# Fitting a Minibinder to a Bacillaceae Lipoprotein

The surface that the binder covered on its target, a lipoprotein from Bacillaceae, was formed by helices and a connecting loop, with nonpolar side chains lying among charged ones. The sequence used may represent only one domain of the protein.

Target sequence: MKKITNNLLAFSAVLMLSACGADSEAEIVMDAQIEQQSTKPYHGVASNTDQNDVDIHLQSAVVVYADNAGYYLRQTINHLESIAPLFEDDTLGEHEVKAIQRVIIYIKEKSVDFMAQERPMEFDGFHNINLSLLTEIDALERVLDNMETPISPLQIQNARVYYENSVISHQQLEMEYQSLAEELGFY

Starting binder sequence: MSPDIQERFRRMFLILFKIMREFGITSFYEFFKRFRDPYFRKVFKEEGFSDDDIEEFFRYLFR

In silico complex, binder last:
Amino acid sequence: MKKITNNLLAFSAVLMLSACGADSEAEIVMDAQIEQQSTKPYHGVASNTDQNDVDIHLQSAVVVYADNAGYYLRQTINHLESIAPLFEDDTLGEHEVKAIQRVIIYIKEKSVDFMAQERPMEFDGFHNINLSLLTEIDALERVLDNMETPISPLQIQNARVYYENSVISHQQLEMEYQSLAEELGFY
Amino acid sequence: MSPDIQERFRRMFLILFKIMREFGITSFYEFFKRFRDPYFRKVFKEEGFSDDDIEEFFRYLFR
Repeated sequence: MKKITNNLLAFSAVLMLSACGADSEAEIVMDAQIEQQSTKPYHGVASNTDQNDVDIHLQSAVVVYADNAGYYLRQTINHLESIAPLFEDDTLGEHEVKAIQRVIIYIKEKSVDFMAQERPMEFDGFHNINLSLLTEIDALERVLDNMETPISPLQIQNARVYYENSVISHQQLEMEYQSLAEELGFY
Repeated sequence: MSPDIQERFRRMFLILFKIMREFGITSFYEFFKRFRDPYFRKVFKEEGFSDDDIEEFFRYLFR
């Protein structure tokens, strides 16, 4: 028990420290994305009378997909963060489990909707990282679906691990988005 | 991508997750190595998808 607890706490702390640096870069990317949305109407991204025909290098499916990816990243992290407090204690009630399940179902539905659109080749790496995120989300859903009353501390710890891995995978996805944004000239 | 294809892919993703759970597959790489498994294809075909639909989805997913 102590070894397992110490390893999980140490991994969580290390991941938090690494995420602190990644969060700063992700925050910068998200701020730039928000600022870009303010400069370009979000709902007016459909090509681009406001950028005129000079948009030959910017009008591609790449720009549309990048805007959708940025929105997807923000939706998903907001929902992941909304359930973070529920993993802080070693107790979960049935109500909390159902709240987490609703968030997980929402994230999966939004991810499927996002992936079910035409993907430019530039985003194949982003897509592959998103598949890894979905693997962690699906694993979390499996653990939650198999919880039995009374919910054991082991079941809670398994769920917490998959939740934490989901957050890490999301940070990797944000880092890939930032790299693509710089490479492709978005910010 | 047409709205009909988007909706088809959405449905096929949901089935993919069901298959992964049923067979204990925990990564898309593991699923990709087995995507020609006749049993997986049977599950999609039972839901009304043609062989062409299945191939198009897998090319898109694992391109």

All structures were computed, and each verdict on binding came from a modelled interface rather than a measurement. Each variant was made from the reference, meaning the best design so far, and compared with it. Positions up to 63 below belong to the binder, and those above 100 to the target.

The binder's first helix initially ran from target A116, across V112, M115 and L134, to the charged cluster of E141, R142 and D145. Its second helix met L131, while its fourth helix and tail lay against the loop around R119 and the helix beyond.

## The first helix and the patch around target L131

The variant M20E/L61I altered M20, which grazed target R142, and L61, which rested on L131 and hydrogen-bonded through its backbone to H127. Predicted affinity following these substitutions turned out lower, and the starting design remained the reference. The variant could not be placed reliably on the target. A new negative charge or a β-branched residue in a helix might have been responsible, but the effects were not separated.

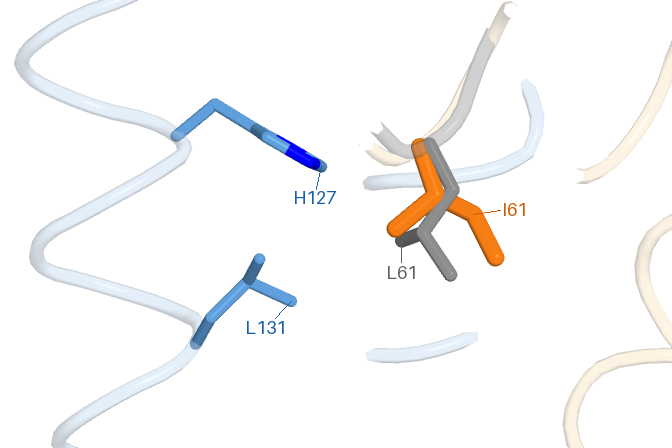
L61I overlaid on the earlier pose, with the old side chain gray, the new one orange, and target H127 and L131 blue. Throughout, dashed lines are the polar contacts of just the one model drawn; some don't hold up in repeat predictions, and the text doesn't count them.

In R21K/F28L/Y60F, the original R21 formed salt bridges with target E141 and D145, F28 lay against L131, and Y60 hydrogen-bonded to the backbone of M115 and Q117. With this combination, predicted binding suffered. K21 kept only the bridge to D145, L28 still met L131, and F60 stayed on M115 without the hydroxyl's hydrogen bonds. All three side chains had become smaller, and none could be blamed individually.

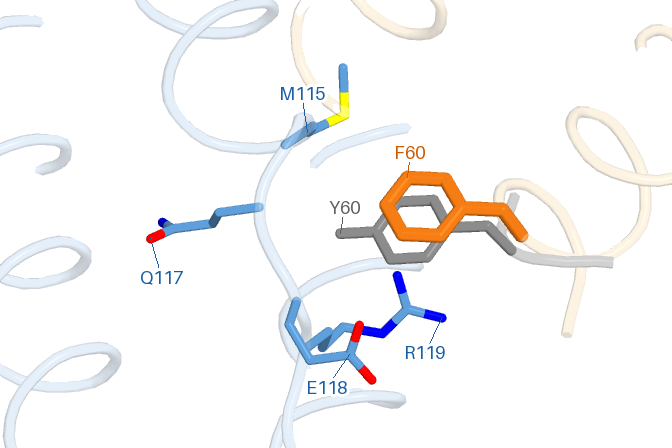
Y60F beside target M115, Q117, E118 and R119.

The R10K/F13L/F28K/F58Y variant was built from the same reference, where R10 paired with target D113, F13 covered V112 and M115, F28 met L131, and F58 had no lasting contact. It was predicted to be the weaker binder. K10 and L13 retained their partners, but K28 lay against N128 and S132 instead of L131. Binder L61 also left L131, although F31 reached it. Placing a charge beside this nonpolar patch may have been costly.

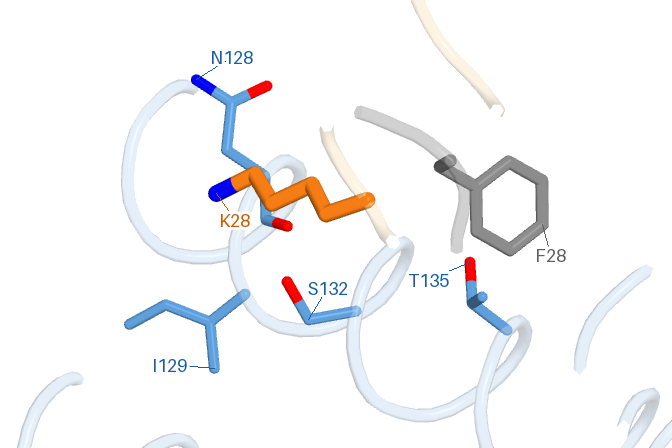
F28K near target N128, I129, S132 and T135, with the old binder overlaid on the new pose.

## The target loop and its flanking helices

M1A/F9P/S27P/R63H involved both ends of the binder. M1 had rested on target Q117 and E118, R63 had formed a salt bridge with D124, and F9 and S27 had brushed A116 and T135, respectively. The modelled interface after these substitutions was plausibly far less stable, and no dependable bound arrangement emerged. Proline lacks the amide hydrogen needed within a helix, so F9P was a reasonable suspect, as was the removal of the terminal arginine.

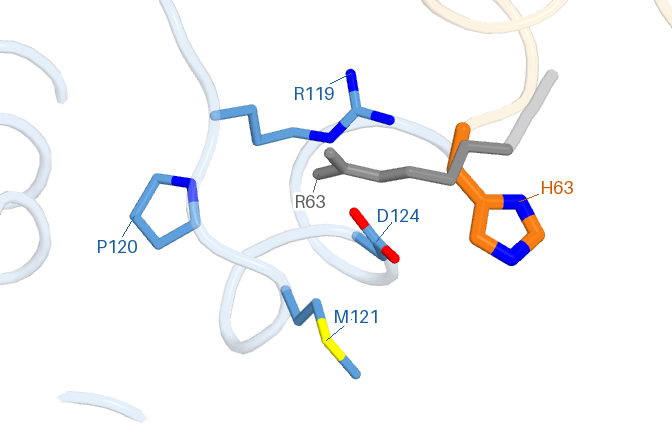
R63H overlaid on the earlier pose, near target R119, M121 and D124.

F9M/R10M/F13Y/R21Y ran along the first helix, where F9 skimmed target A116, R10 paired with D113, F13 covered V112 and M115, and R21 bridged to E141 and D145. Set against the reference, the variant was found inferior in predicted binding. M9, M10 and Y13 all packed against the target and Y21 hydrogen-bonded to D145, but the binder shifted, losing the hydrogen bonds from Y60 to M115 and from L61 to H127. Neutral residues at positions 10 and 21 probably suited their acidic neighbors less well.

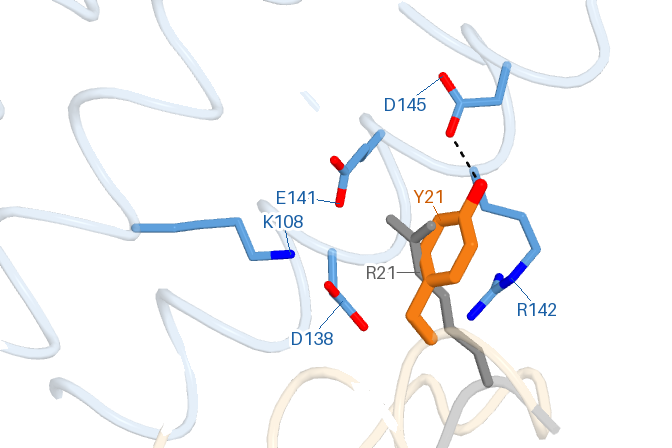
R21Y among target K108, D138, E141, R142 and D145.

Y60F alone removed the hydroxyl that had bonded to the backbone of target M115 and Q117. Here the substitution raised predicted binding, and the variant became the reference. F60 packed against M115 and Q117 and kept its backbone hydrogen bond to R119. The hydroxyl's bonds may not have repaid the cost of removing it from water. The earlier setback with R21K/F28L/Y60F therefore seemed to arise from the other substitutions or from the combination.

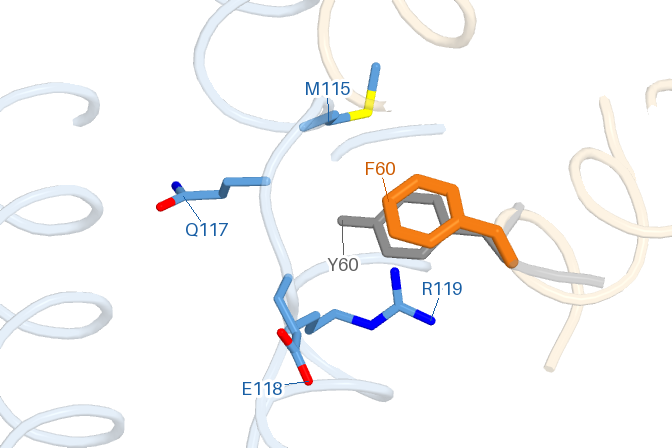
Y60F against target M115 and loop residues Q117 to R119.

F13L/R21W/R63Y replaced the ring on target V112 and M115, the arginine now bridging D138, E141 and D145, and the arginine paired with D124. Computed affinity turned out far lower, with no trustworthy placement of the binder. Aromatic side chains cannot form salt bridges, which offered a likely explanation, although the smaller residue at position 13 might have contributed.

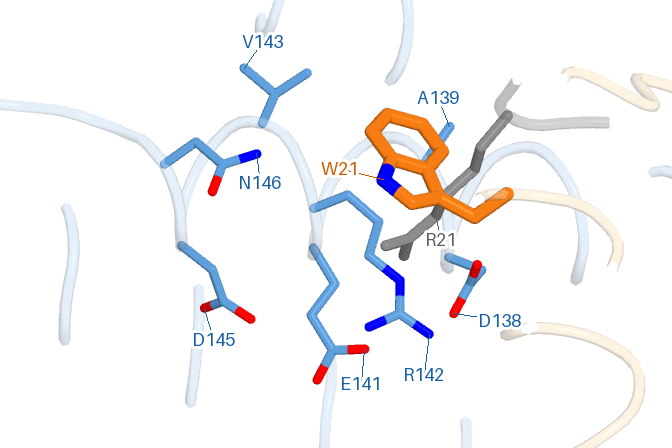
R21W beside target D138, E141, R142 and D145.

R10K/M20L changed R10, which touched target V112 and paired with D113, and M20, at the fringe of R142. With this pair, predicted binding improved, and both substitutions were carried forward. K10 preserved the salt bridge while packing along V112, D113 and A116, and L20 lightly met T135 and D138. Elsewhere, F17 gained contact with V112, T26 with A139 and F28 with S132, while L61 lost L131. Better packing with the charge intact was a plausible cause, though neither substitution was tested alone.

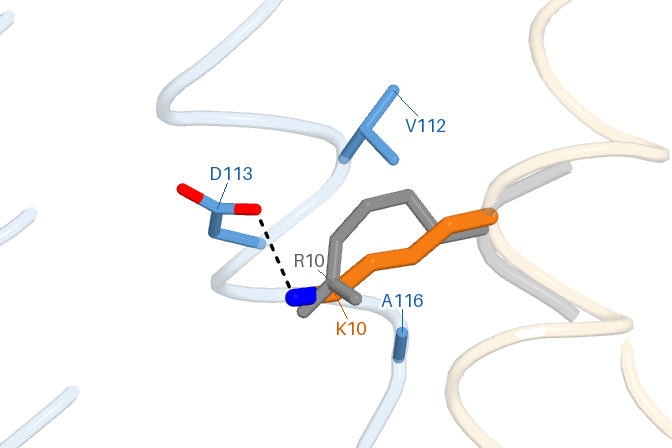
R10K beside target V112, D113 and A116.

The F17Q/R63M variant was built from this new reference, in which F17 sat among target K108, V112, L134 and D138, and R63 paired with D124. It was predicted to be much the weaker binder, and its position on the target was uncertain. Losing a central hydrophobic ring, a peripheral charge or both could have accounted for this.

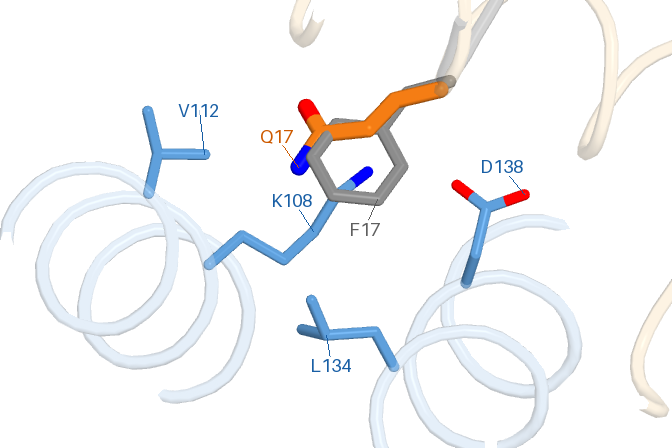
F17Q overlaid on the earlier pose, among target K108, V112, L134 and D138.

M1R/F62N replaced M1, then lying on target A116 and Q117, and F62, which only grazed L131. The modelled interface afterward was plausibly far less stable. R1 scarcely reached E118, N62 had no persistent partner, and the binder shifted, giving up the contacts recently gained by F17, T26 and F28. Nonpolar residues near the termini may have supported the binder's fold or orientation more than their modest contacts suggested.

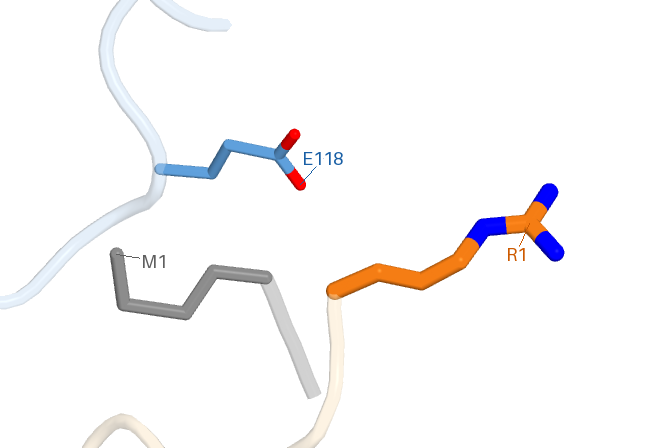
M1R near target E118, with the old binder overlaid on the new pose.

## The surface around target R142

In L20R/G24N/S27A/L61P, the original L20, G24 and S27 made glancing contacts in the region of target T135, D138 and R142, while the L61 backbone bonded to H127. Compared with the reference, the variant was far inferior in predicted binding and yielded no reliable complex. Proline might have distorted the end of the fourth helix, though the other substitutions could not be cleared.

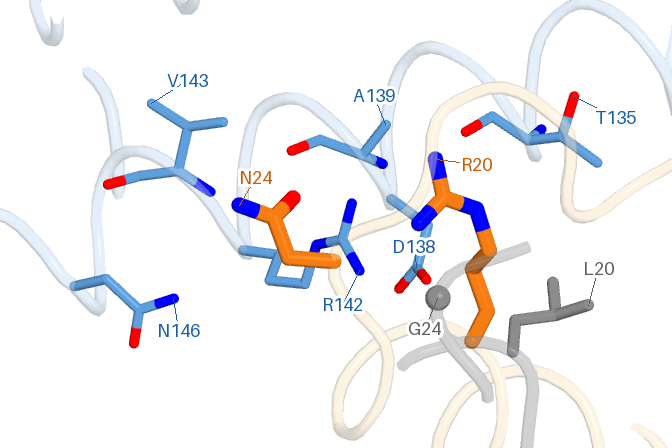
L20R and G24N overlaid on the earlier pose, near target T135, D138, R142 and N146.

G24D/Y29E/F32K altered the loop glycine at the edge of target R142 and two aromatic residues of the second helix that had no regular target contact. Here the substitutions raised predicted binding, and all three entered the reference. D24 formed a salt bridge with R142, the I25 backbone regained a hydrogen bond to it, and R21 packed against E141. E29 and K32 stayed off the interface. Charge pairing with R142 was the most direct explanation, but indirect effects from the second helix remained possible.

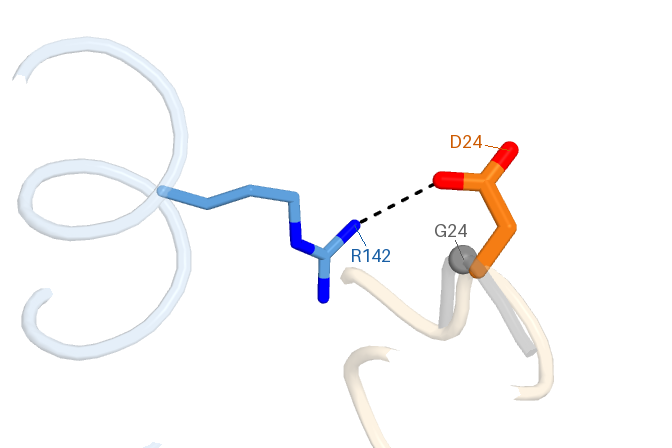
G24D beside target R142, with the old binder overlaid on the new pose.

## The nonpolar center and the periphery

M12A/F13Y/L14R/R21K changed M12 and L14, neither in steady contact, along with F13 on target V112 and M115, and R21, which bridged D138, E141 and D145 close to the positive K108 and R142. Predicted affinity turned out higher, and this variant became the reference. A12 had no partner, Y13 kept the ring's contacts, and R14 reached V112. K21 bridged D138 and E141 and was no longer close to the charge of R142, while L20 settled onto T135 and D138. Added packing and reduced repulsion may have helped. F13Y and R21K had each appeared in discarded variants, so neither could be called beneficial by itself.

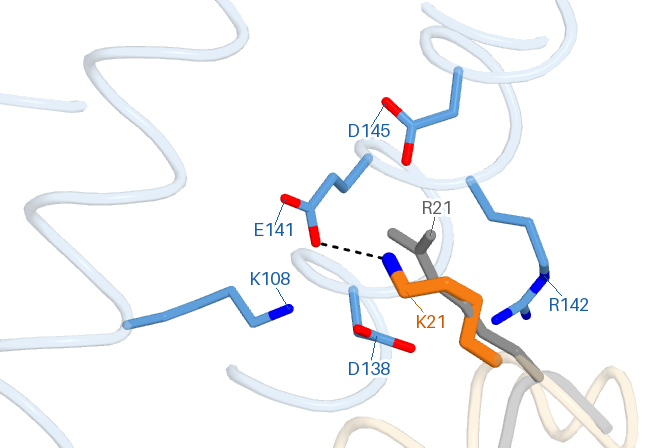
R21K among target K108, D138, E141, R142 and D145.

F17Q/F60H/L61K replaced F17, seated around target V112 and L134, F60, lying along M115 to Q117, and L61, on L131. With these substitutions, predicted binding suffered severely, and no convincing placement was found. Making all three positions polar probably removed much of the hydrophobic burial. Both variants containing F17Q had now fared very poorly, although neither isolated it.

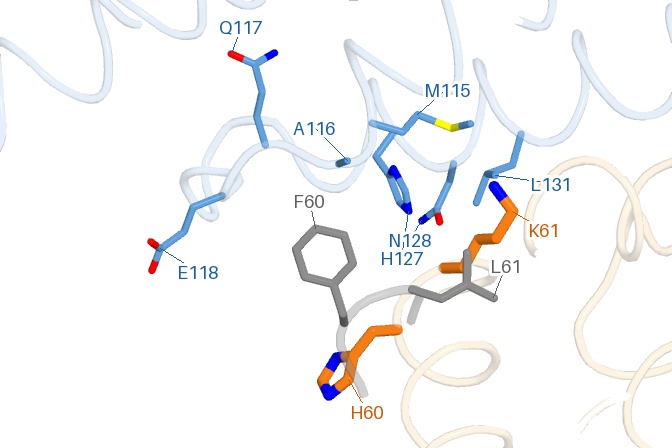
F60H and L61K overlaid on the earlier pose, near target M115, Q117, H127 and L131.

The T26V variant was built from the reference, whose T26 touched target A139 and Y162. It was predicted to bind neither appreciably more strongly nor more weakly, and threonine was retained. The similarly shaped valine made the same contacts, suggesting that the hydroxyl mattered little.

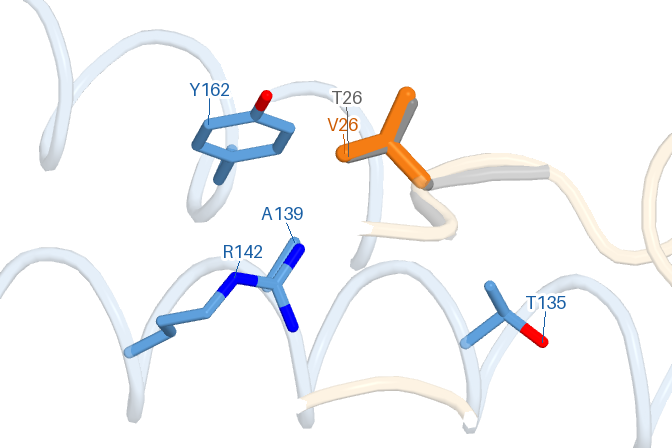
T26V near target T135, A139, R142 and Y162.

E47N removed a charge from the third helix, at a position without sustained target contact. The modelled interface afterward was plausibly as stable as before, and the reference was kept. N47 also lacked a partner, as expected for a site away from the interface.

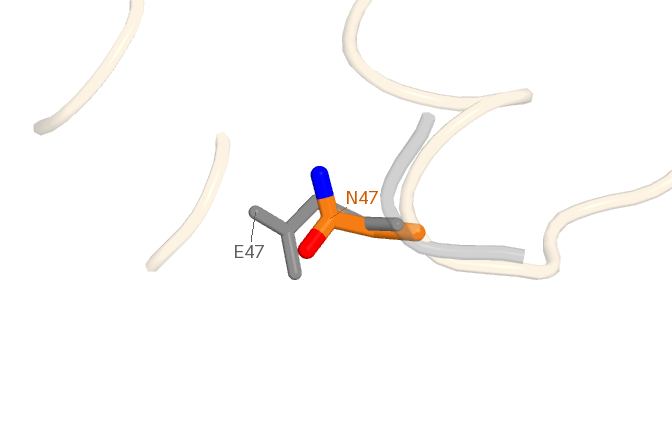
E47N, with no target residue near enough to be drawn.

## The interface as a whole

The best design was the one obtained with M12A/F13Y/L14R/R21K, which also carried Y60F, R10K/M20L and G24D/Y29E/F32K. Its interface was modelled with confidence, and its predicted binding was far better than that of the starting design.

Final binder sequence: MSPDIQERFKRAYRILFKILKEFDITSFEEFKKRFRDPYFRKVFKEEGFSDDDIEEFFRFLFR

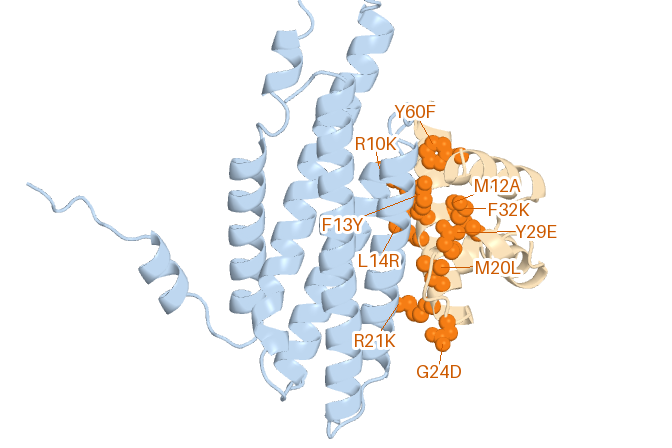
The final complex, with the target pale blue, the binder pale orange, and side chains that differ from the start as orange spheres.

The predictions favored a hydrophobic center: an aromatic ring at binder position 13 against target V112 and M115, F17 against V112 and L134, and F28 and L61 on L131, with L20 alongside at T135 and D138. At position 60 they favored phenylalanine over tyrosine, the only gain traced to a single substitution. Around this center they favored complementary charges, with K10 facing D113, K21 facing D138 and E141, D24 facing R142, and R63 facing D124. Position 26 tolerated valine, and position 47 asparagine.

The features to avoid were inferred from combined substitutions and were therefore less certain. The predictions disfavored variants that put polar residues at 17, 28 or 61, removed the positive charge at 10, 21 or 63, made M1 and F62 polar together, or introduced proline into a helix.